The target is the regulatory protein RecX from Paracoccaceae.

Target sequence, possibly a single domain: MGELVAGEVGYQIQKHCPDIRMRRLRALGKLNRLADYARDQGYSDKDFDALSKDPEARALRDGRVDAYLNAQGVTKGDVDSYCQLGYREIEAKTFVGRLLR

Starting antibody Fv, numbered sequentially along each chain: VH: DVKLVESGGGLVKLGGSLKLSCAASGFSLYLSTFSWVRQTPEKRLELVAVINEFFGWIYYPDTVKGRFTISRDNAQNTLYLQMSSLKSEDTALYYCARSGGSFIGAMDYWGQGTTLTVSS VL: DVVMTQTPLSLPVSLGDQASISCRSSQSLLDEDGNTYLHWYLQKPGQSPKLLIYKVSNRASGVPDRFSGSGSGTDFTLKISRVEAEDLGVYFCSQSLEEPTTFGGGTKLEIK

Folding the sequences together gives this model.
């Protein structure tokens, strides 16, 4: 679940910071491994469909994304705050930073 | 199995607009990406838009950014490509394609395509 | 964008011959996960492209074992051990490591 949050954090950074690009296919590949693990535990494609349409699950993910951004000093509408987070994540080679360039 | 059927192609004047549709049928695979890929009269293949099913992440190459919009109707399982400000170089056969999550950008299903011709 | 270069542009063969098609990328297609994101498609006359091989050497479902892919880094080869009439068409290589996905210019496999 943390990787879904990290993927969306990376997307929000690239969306708001014009200097930063996200490697979307690489991010999807990493997230696909989570789906493979869930299939090994007996989850079906119908379970994934239900999750993708579940408003409570989406709200929880969005809340965790917002909490991370706030904790890292990002202010909505402040382009530079998104860019500074992106530069830190790239330099530190975090999970988020490895999705960015 | 997934089946992809494109429609909406035709003859359009320079600067005109057209909306393509791609009807998907069969079971959906989550974490899939759906793409519009065009084949030029010189037979070159070019990606023009892609959307991820789960997150809704979208990509456009610079050649079409600002002119083309990809969208999806989840209820009807239909993918769209809205094209505007059409140029002669947009003349092509437009395919709808899918990459399953395990294929990571390798397109394992293609429709039969719909032709757009842009005339002066 | 990653440029994909195919040679030859046209490959005339007799049925039963071995065929070899080359693809070169402008940068390494090897990812940190150990996979190489190079794929091959066949477009038969009048048809849409169909996935033939993904990640260098993995045959897609229903693809005969006379098709094989090899290579690494920036240089890749598709081989057909015994060409059959159903193999005729245009072969495209493609990369999906870096966005946008890009395709080679195609190699037309045709009868001498």
């Amino acid at each position: 679940m943390g990787e879904l949050v990290a993927g969306e954090v990376g997307y929000q950074i690239q969306k708001h910071c014009p200097d930063i690009r996200m490697r979307r296919l690489r991010a999807l590949g990493k997230l696909n491994r989570l789906a493979d693990y869930a299939r090994d535990q007996g989850y079906s494609d119908k379970d994934f469909d239900a999750l993708s349409k579940d408003p409570e699950a989406r709200a929880l993910r969005d809340g965790r994304v917002d909490a991370y951004l706030n904790a890292q000093g990002v202010t909505k509408g402040d382009v530079d705050s998104y860019c500074q987070l992106g530069y830190r994540e790239i330099e530190a080679k975090t999970f988020v930073g490895r999705l960015l360039r | 199995d997934v089946k992809l059927v494109e429609s909406g192609g035709g003859l359009v004047k320079l600067g005109g607009s057209l909306k393509l549709s791609c009807a998907a049928s069969g079971f959906s695979l989550y974490l899939s990406t759906f793409s519009w890929v065009r084949q030029t009269p010189e037979k070159r293949l070019e990606l023009v838009a892609v959307i991820n099913e789960f997150f809704g992440w979208i990509y456009y190459p610079d050649t079409v950014k600002g002119r083309f919009t990809i969208s999806r109707d989840n209820a009807q399982n239909t993918l769209y490509l809205q094209m505007s400000s059409l140029k002669s170089e947009d003349t092509a056969l437009y395919y709808c394609a899918r990459s399953g999550g395990s294929f990571i950008g390798a397109m394992d299903y293609w429709g039969q395509g719909t032709t757009l011709t842009v005339s002066s | 964008d990653v440029v994909m270069t195919q040679t030859p542009l046209s490959l005339p063969v007799s049925l039963g011959d071995q065929a070899s098609i080359s693809c070169r990328s402008s940068q390494s297609l090897l990812d940190e996960d150990g996979n190489t994101y190079l794929h091959w498609y066949l477009q038969k006359p009048g048809q849409s492209p169909k996935l033939l091989i993904y990640k260098v050497s993995n045959r897609a479902s229903g693809v005969p074992d006379r098709f094989s892919g090899s290579g690494s880094g920036t240089d890749f080869t598709l081989k057909i051990s015994r060409v059959e009439a159903e193999d005729l068409g245009v072969y495209f290589c493609s990369q999906s490591l870096e966005e946008p996905t890009t395709f080679g210019g195609g190699t037309k496999l045709e009868i001498k």

All structures and outcomes here are computed predictions, not measurements.

Step 1 is H:Phe55→Lys + H:Tyr59→Thr + L:Asp31→Trp + L:Thr101→Met (H: and L: mark the antibody's heavy and light chains, and target residues have no prefix). This variant is predicted to bind far more weakly than the starting design, which remains the working design. In CDR-H2, H:Phe55 lies against Leu4, Leu28 and Leu31, and H:Tyr59 against Arg24. L:Asp31 in CDR-L1 forms a salt bridge with Arg26, while L:Thr101 in CDR-L3 grazes Leu25. The variant cannot be placed reliably on the target. A charge among leucines is a plausible cause, though any of the replacements could contribute.

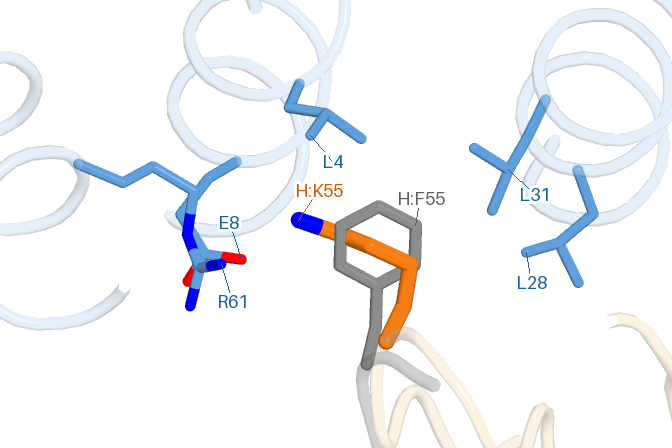
H:Phe55→Lys near Leu4, Leu28 and Leu31, with the old side chain gray, the new one orange and target residues blue. Here and below, any dashes link polar atoms that lie close in one sampled model; the description keeps to bonds found in a majority of the models.

Step 2 is H:Leu31→Arg + H:Phe54→Val + H:Gly101→Thr + L:Asp31→Ser. The predicted effect is weaker binding, so the working design stays. H:Leu31 in CDR-H1 rests on Asn32, H:Gly101 in CDR-H3 brushes the same residue, and H:Phe54 in CDR-H2 meets Ser52. The model finds no dependable arrangement for the variant. Crowding around Asn32 may matter, as may removing the charge that pairs with Arg26.

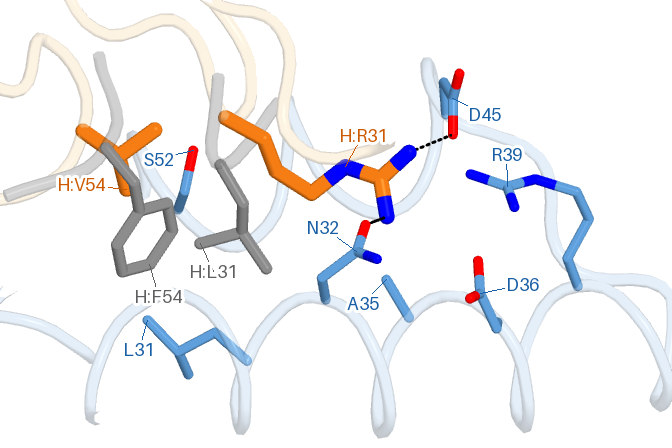
H:Leu31→Arg + H:Phe54→Val, with Leu31, Asn32, Ala35 and Ser52.

Step 3, H:Leu29→Phe + H:Phe55→Leu + L:Glu32→Asp + L:Glu99→Tyr, seems in the prediction to hurt badly and is dropped. H:Leu29 in CDR-H1 and L:Glu32 in CDR-L1 make only glancing contacts, with Asp45 and with Arg26 and Arg98 respectively. The larger stakes appear to be H:Phe55 on its leucine patch and the salt bridge from L:Glu99 in CDR-L3 to Arg24. With no trustworthy model of the complex, these cannot be separated.

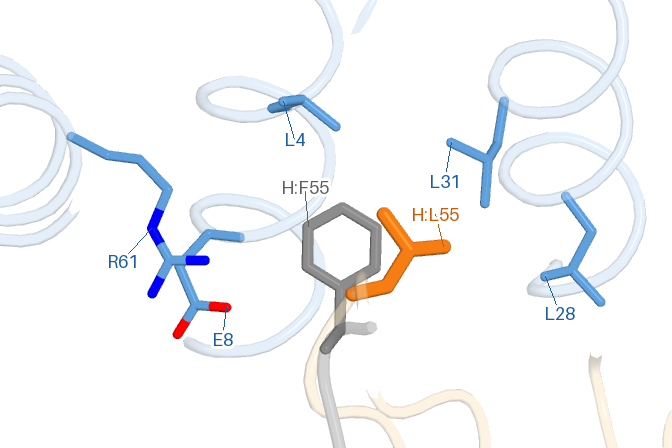
H:Phe55→Leu beside Leu4, Leu28 and Leu31.

Step 4 is H:Leu31→Phe + H:Trp57→Asn + H:Gly101→Asp + L:Glu98→Phe. Predicted binding heads sharply downward, and the working design stands. H:Trp57 in CDR-H2 fits among Gly7, Tyr11, Met22, Arg24, Ala27 and Leu28 and hydrogen-bonds to Glu8. Asparagine is probably too small to fill that space. The step also enlarges both residues beside Asn32 and removes the acid in CDR-L3 that pairs with Arg101, and no clear binding mode emerges.

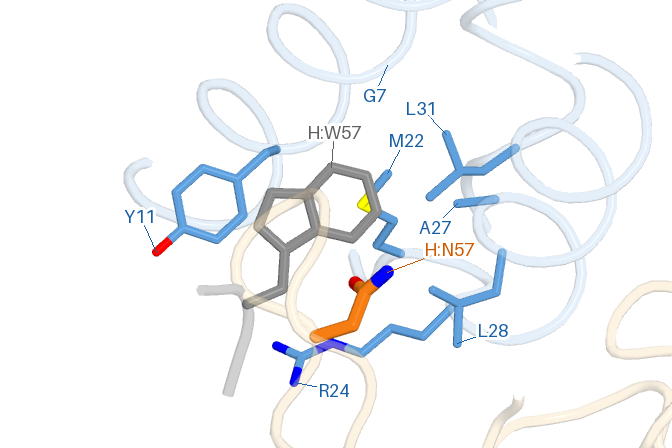
H:Trp57→Asn among Gly7, Tyr11, Met22, Ala27 and Leu28.

Step 5 is H:Tyr30→Met + H:Phe55→Met + L:Leu97→Phe + L:Glu99→Tyr. The variant is predicted to bind more strongly, and it becomes the working design. In CDR-H1, H:Tyr30 lay on Asp45 and Phe48, whereas methionine lies on Phe48 and Asp49. H:Met55 keeps only Leu31 of the leucine patch. In CDR-L3, L:Phe97 just reaches Leu25, and L:Tyr99 gives up the salt bridge but rests on both Arg24 and Leu25. Elsewhere, H:Phe54 gains Leu51, L:Asp33 pairs with Arg33, and H:Trp57 loses Arg24. Covering the nonpolar Leu25 may be part of the benefit. L:Tyr99 was also in step 3, so it evidently does not doom a design on its own.

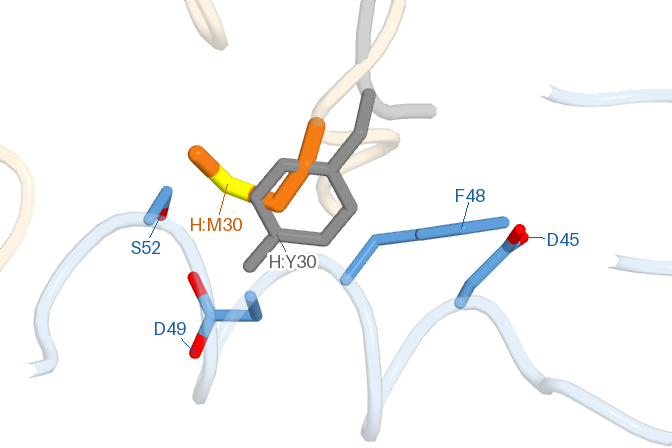
H:Tyr30→Met beside Asp45, Phe48 and Asp49.

Step 6 is H:Met30→Tyr + H:Leu31→Phe. Modelled binding gets neither stronger nor weaker, and the pair is not kept. The restored tyrosine trades Asp49 for Asp45, keeps Phe48, and reaches Arg39 with a hydrogen bond. H:Leu31 touches Leu31 and Ala35 in the working design, but phenylalanine retains only Ala35. Either gain and loss cancel, or this part of CDR-H1 tolerates several large, uncharged side chains.

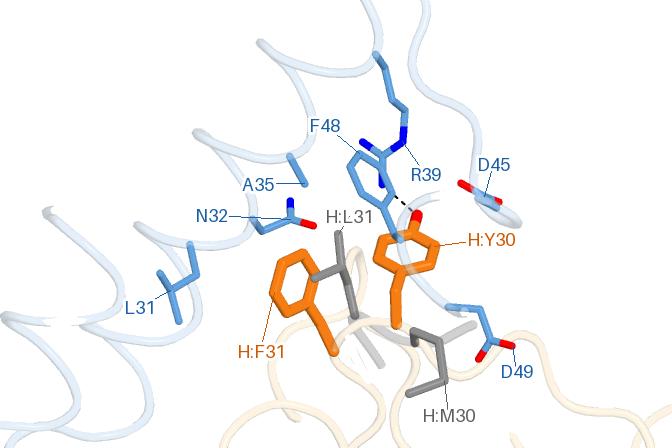
H:Met30→Tyr + H:Leu31→Phe, with Leu31, Ala35, Arg39 and Phe48.

Step 7, H:Met30→Tyr + H:Asn52→Gln + H:Met55→Leu + H:Ile104→Phe, is predicted to hurt greatly and is set aside. H:Asn52 in CDR-H2 sits on Leu28, H:Met55 on Leu31, and H:Ile104 in CDR-H3 on Leu25. The variant has no reliable placement. Since H:Tyr30 was tolerated in step 6, suspicion falls on the others. H:Leu55 has now appeared in both this step and step 3, and a branched chain may fit less well there than flexible methionine or flat phenylalanine.

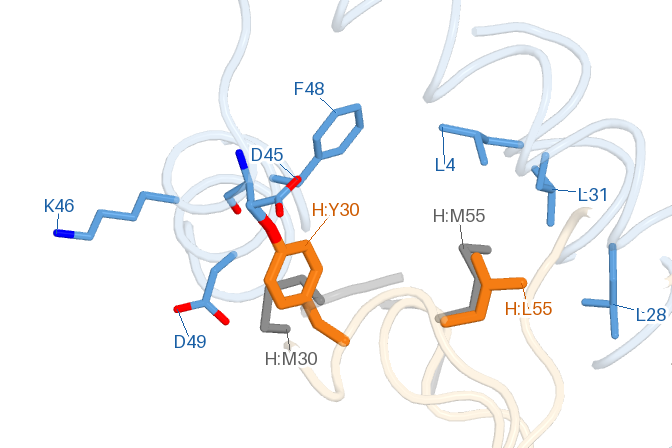
H:Met30→Tyr + H:Met55→Leu, with Leu4, Leu28, Leu31 and Phe48.

Step 8 is H:Tyr59→Val + H:Gly101→Asp + H:Gly105→Pro + L:Tyr99→Phe. The computed direction is steeply downward, so nothing carries forward. H:Tyr59 and L:Tyr99 both lie against Arg24, and the CDR-H3 glycines skim Asn32 and Leu25. The model cannot settle on a complex. Valine removes a ring from beside the arginine, and replacing glycines, especially with proline, may deny the loop the shape it needs.

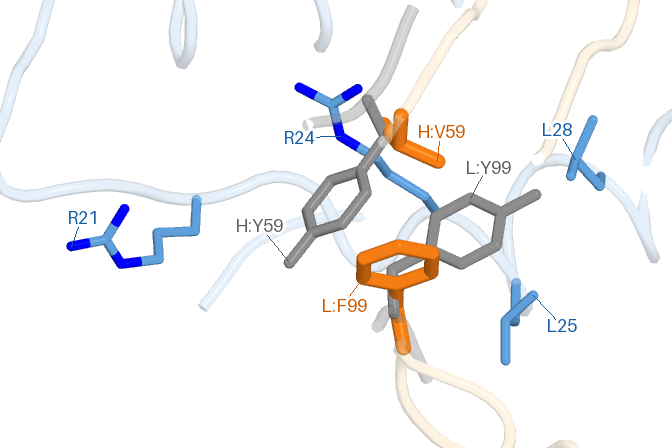
L:Tyr99→Phe + H:Tyr59→Val near Arg21, Arg24, Leu25 and Leu28.

Step 9 is H:Leu31→Lys + H:Tyr59→Glu + H:Gly101→Phe + L:Glu32→Leu. This variant is expected to bind far more weakly, and it is discarded. It puts a charge where H:Leu31 meets Leu31 and Ala35, and removes the acid of L:Glu32, which now pairs with Arg26. H:Glu59 might look like a natural partner for Arg24, yet no credible complex results. Every replacement of H:Tyr59 or H:Gly101 so far has coincided with such uncertainty, although always alongside other changes.

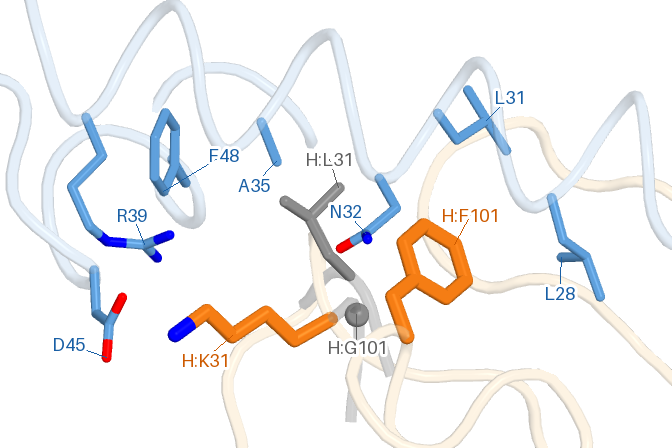
H:Leu31→Lys + H:Gly101→Phe near Leu28, Leu31, Asn32 and Ala35.

Step 10 is H:Asn52→Gln + L:Asp31→His. The predicted effect is stronger binding, and this becomes the working design. L:Asp31 no longer had a steady partner, whereas histidine rests on Leu25, as L:Tyr37 now does too. H:Gln52 only skims Leu28 and Leu31, but the backbone of H:Gly101 gains a hydrogen bond to Asn32. In exchange, H:Trp57 leaves Leu28, L:Tyr99 leaves Leu25, and the L:Asp33 salt bridge to Arg33 disappears. The interface seems to reseat, with rings around Leu25 a plausible benefit. H:Gln52 alone is therefore unlikely to explain step 7.

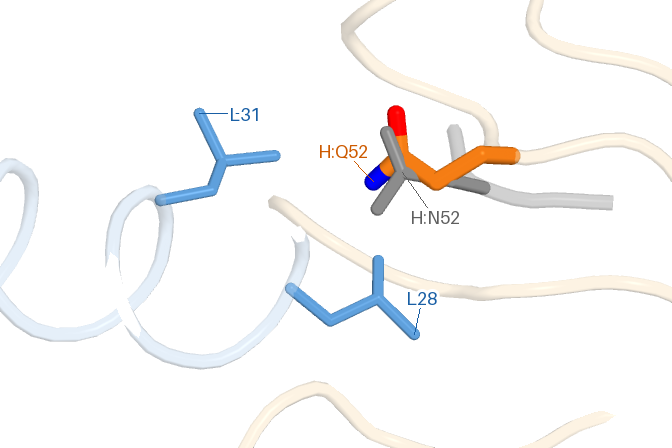
H:Asn52→Gln beside Leu28 and Leu31.

Step 11, H:Phe27→Gly + H:Ser102→Ile + L:Glu32→Ile + L:Glu98→Asp, seems to hurt predicted binding and is not adopted. L:Ile32 merely brushes Arg26, where glutamate made a salt bridge. H:Ile102 in CDR-H3 loses serine's faint contact with Asn32. L:Asp98 turns a glancing contact with Arg101 into a salt bridge, and H:Tyr59 gains Tyr11, but these evidently do not compensate. Position H:27 in CDR-H1 has no steady target contact either way, though losing its ring could loosen the loop.

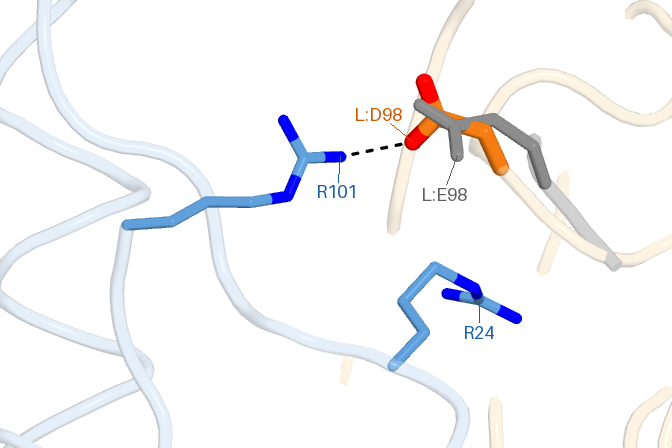
L:Glu98→Asp with Arg24 and Arg101.

Step 12 is H:Phe27→Tyr + H:Ile58→Leu + L:Glu32→Asn + L:Tyr37→Val. Predicted binding moves downward, leaving the working design in place. H:Tyr27 grazes Asp49, and H:Leu58 in CDR-H2 keeps the backbone hydrogen bond to Tyr11 while adding one to Arg24. However, L:Asn32 cannot form the salt bridge to Arg26, and L:Val37 in CDR-L1 falls short of Leu25. L:His31 also loses Leu25, although L:Tyr99 regains it, and H:Met30 loses Arg39. The weakened grip of CDR-L1 probably outweighs the gains, including relief of a like-charge approach between framework H:Arg72 and Arg58.

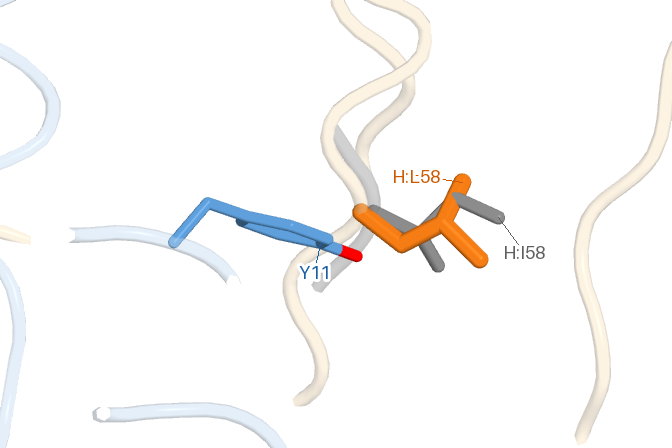
H:Ile58→Leu next to Tyr11.

Step 13 is H:Phe54→Gln + L:Thr101→Asp. The variant is predicted to show stronger binding, and it takes over as the working design. H:Phe54 lay against Leu4, Phe48, Leu51 and Ser52. Glutamine keeps only Ser52 but hydrogen-bonds to Asp49, and neighboring H:Glu53 gains a salt bridge to Lys53. L:Asp101 pairs with Arg24, where threonine had no steady contact, restoring the charge partner removed in step 5. H:Gln52 settles on Leu31 and H:Arg72 moves clear of Arg58, while H:Met30 loses Phe48. Well-matched polar contacts appear to repay the lost nonpolar ones, though neither replacement can be credited alone.

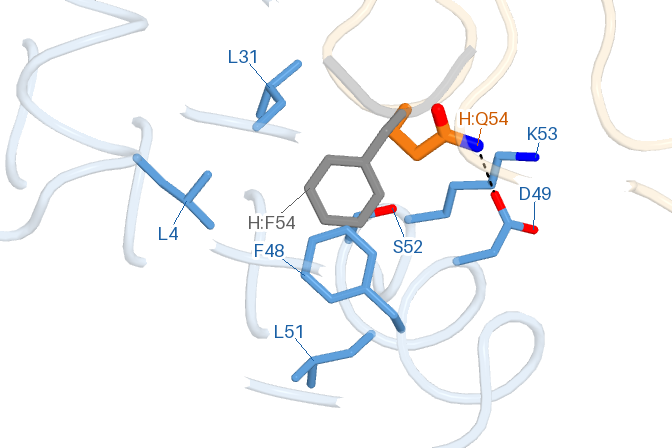
H:Phe54→Gln near Phe48, Asp49, Ser52 and Lys53.

Step 14 is H:Trp57→Phe + L:Ser96→Trp. Computed binding gets much weaker, and the pair is rejected. H:Trp57 is surrounded by Gly7, Glu8, Tyr11, Met22, Ala27 and Leu31. Phenylalanine is smaller and lacks the ring NH that can donate a hydrogen bond to Glu8. Meanwhile, a bulky tryptophan at L:96 in CDR-L3 may disturb the backbone hydrogen bond made there to Arg24. The variant cannot be positioned with confidence, so both explanations remain open.

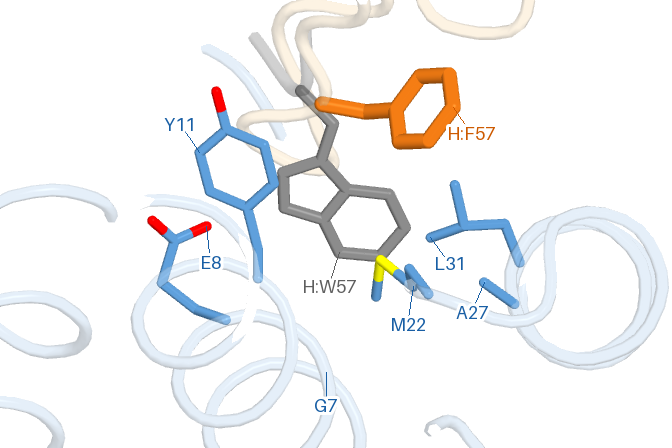
H:Trp57→Phe, laid onto the earlier design's pose, with Gly7, Glu8, Tyr11 and Met22.

Step 15, H:Gly105→Met + L:Phe97→His + L:Tyr99→Asn + L:Asp101→Thr, appears to hurt in the model and is not kept. H:Met105 reaches Leu28, L:His97 still covers Leu25, and L:Asn99 stays on Arg24 and adds a hydrogen bond. H:Met30 also regains Phe48. But L:Thr101 gives up the salt bridge to Arg24, H:Gly101 loses its hydrogen bond to Asn32, H:Leu31 leaves Phe48, and H:Trp57 leaves Ala27. The missing charge pair and a disturbed CDR-H3 are reasonable suspects.

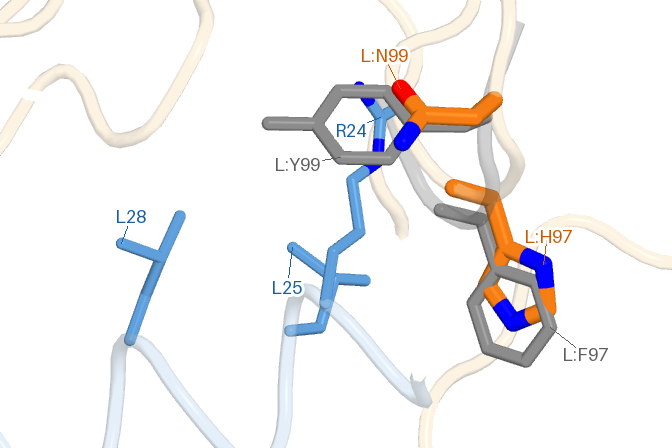
L:Tyr99→Asn + L:Phe97→His beside Arg24, Leu25 and Leu28.

The best design overall comes from step 13 and combines the replacements of steps 5, 10 and 13. Its interface is modelled with confidence, and its predicted binding is far stronger than that of the start.

Final design: VH: DVKLVESGGGLVKLGGSLKLSCAASGFSLMLSTFSWVRQTPEKRLELVAVIQEQMGWIYYPDTVKGRFTISRDNAQNTLYLQMSSLKSEDTALYYCARSGGSFIGAMDYWGQGTTLTVSS VL: DVVMTQTPLSLPVSLGDQASISCRSSQSLLHEDGNTYLHWYLQKPGQSPKLLIYKVSNRASGVPDRFSGSGSGTDFTLKISRVEAEDLGVYFCSQSFEYPDTFGGGTKLEIK

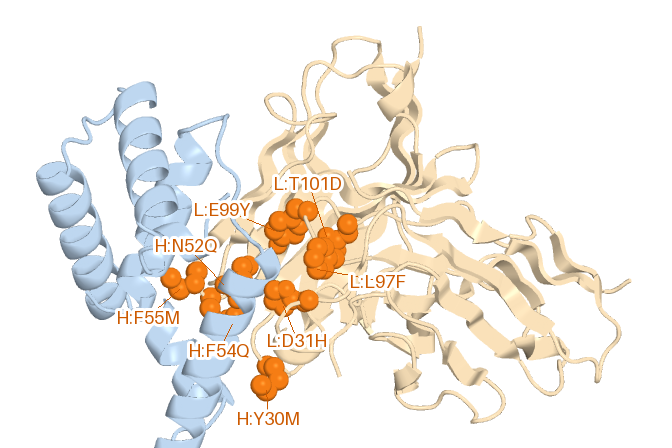
The whole final complex, with the target pale blue, the binder pale orange and the side chains that differ from the start as orange spheres.

For this target, the predictions favor a nonpolar core bordered by matched charges. H:Trp57 is the apparent anchor, filling the space among Gly7, Tyr11, Met22 and Ala27 while hydrogen-bonding to Glu8. Around it, the preferred side chains are H:Met55 on Leu4 and Leu31, H:Leu31 toward Ala35 and Phe48, and H:Ile104 on Leu25 and Leu28, with glutamine at H:52 and methionine or tyrosine at H:30. Leu25 is best covered by the rings of L:His31, L:Tyr37 and L:Phe97, and Arg24 by L:Tyr99.

At the border, the models favor acids facing the target's basic residues: L:Glu32 for Arg26, L:Asp101 for Arg24, L:Glu98 for Arg101 and H:Glu53 for Lys53. Neutral H:Gln54 suits Asp49. Like charges remain close between H:Glu53 and Asp49 and between H:Arg72 and Lys53, and neither of those binder positions has been varied.

The predictions argue against shrinking H:Trp57, replacing H:Tyr59, placing positive charges at H:31 or H:55, using leucine at H:55, adding bulk at L:Ser96, or giving up L:Glu32 or the glycines at H:101 and H:105. Because every step changes several residues together, these preferences are inferences from the combinations tried.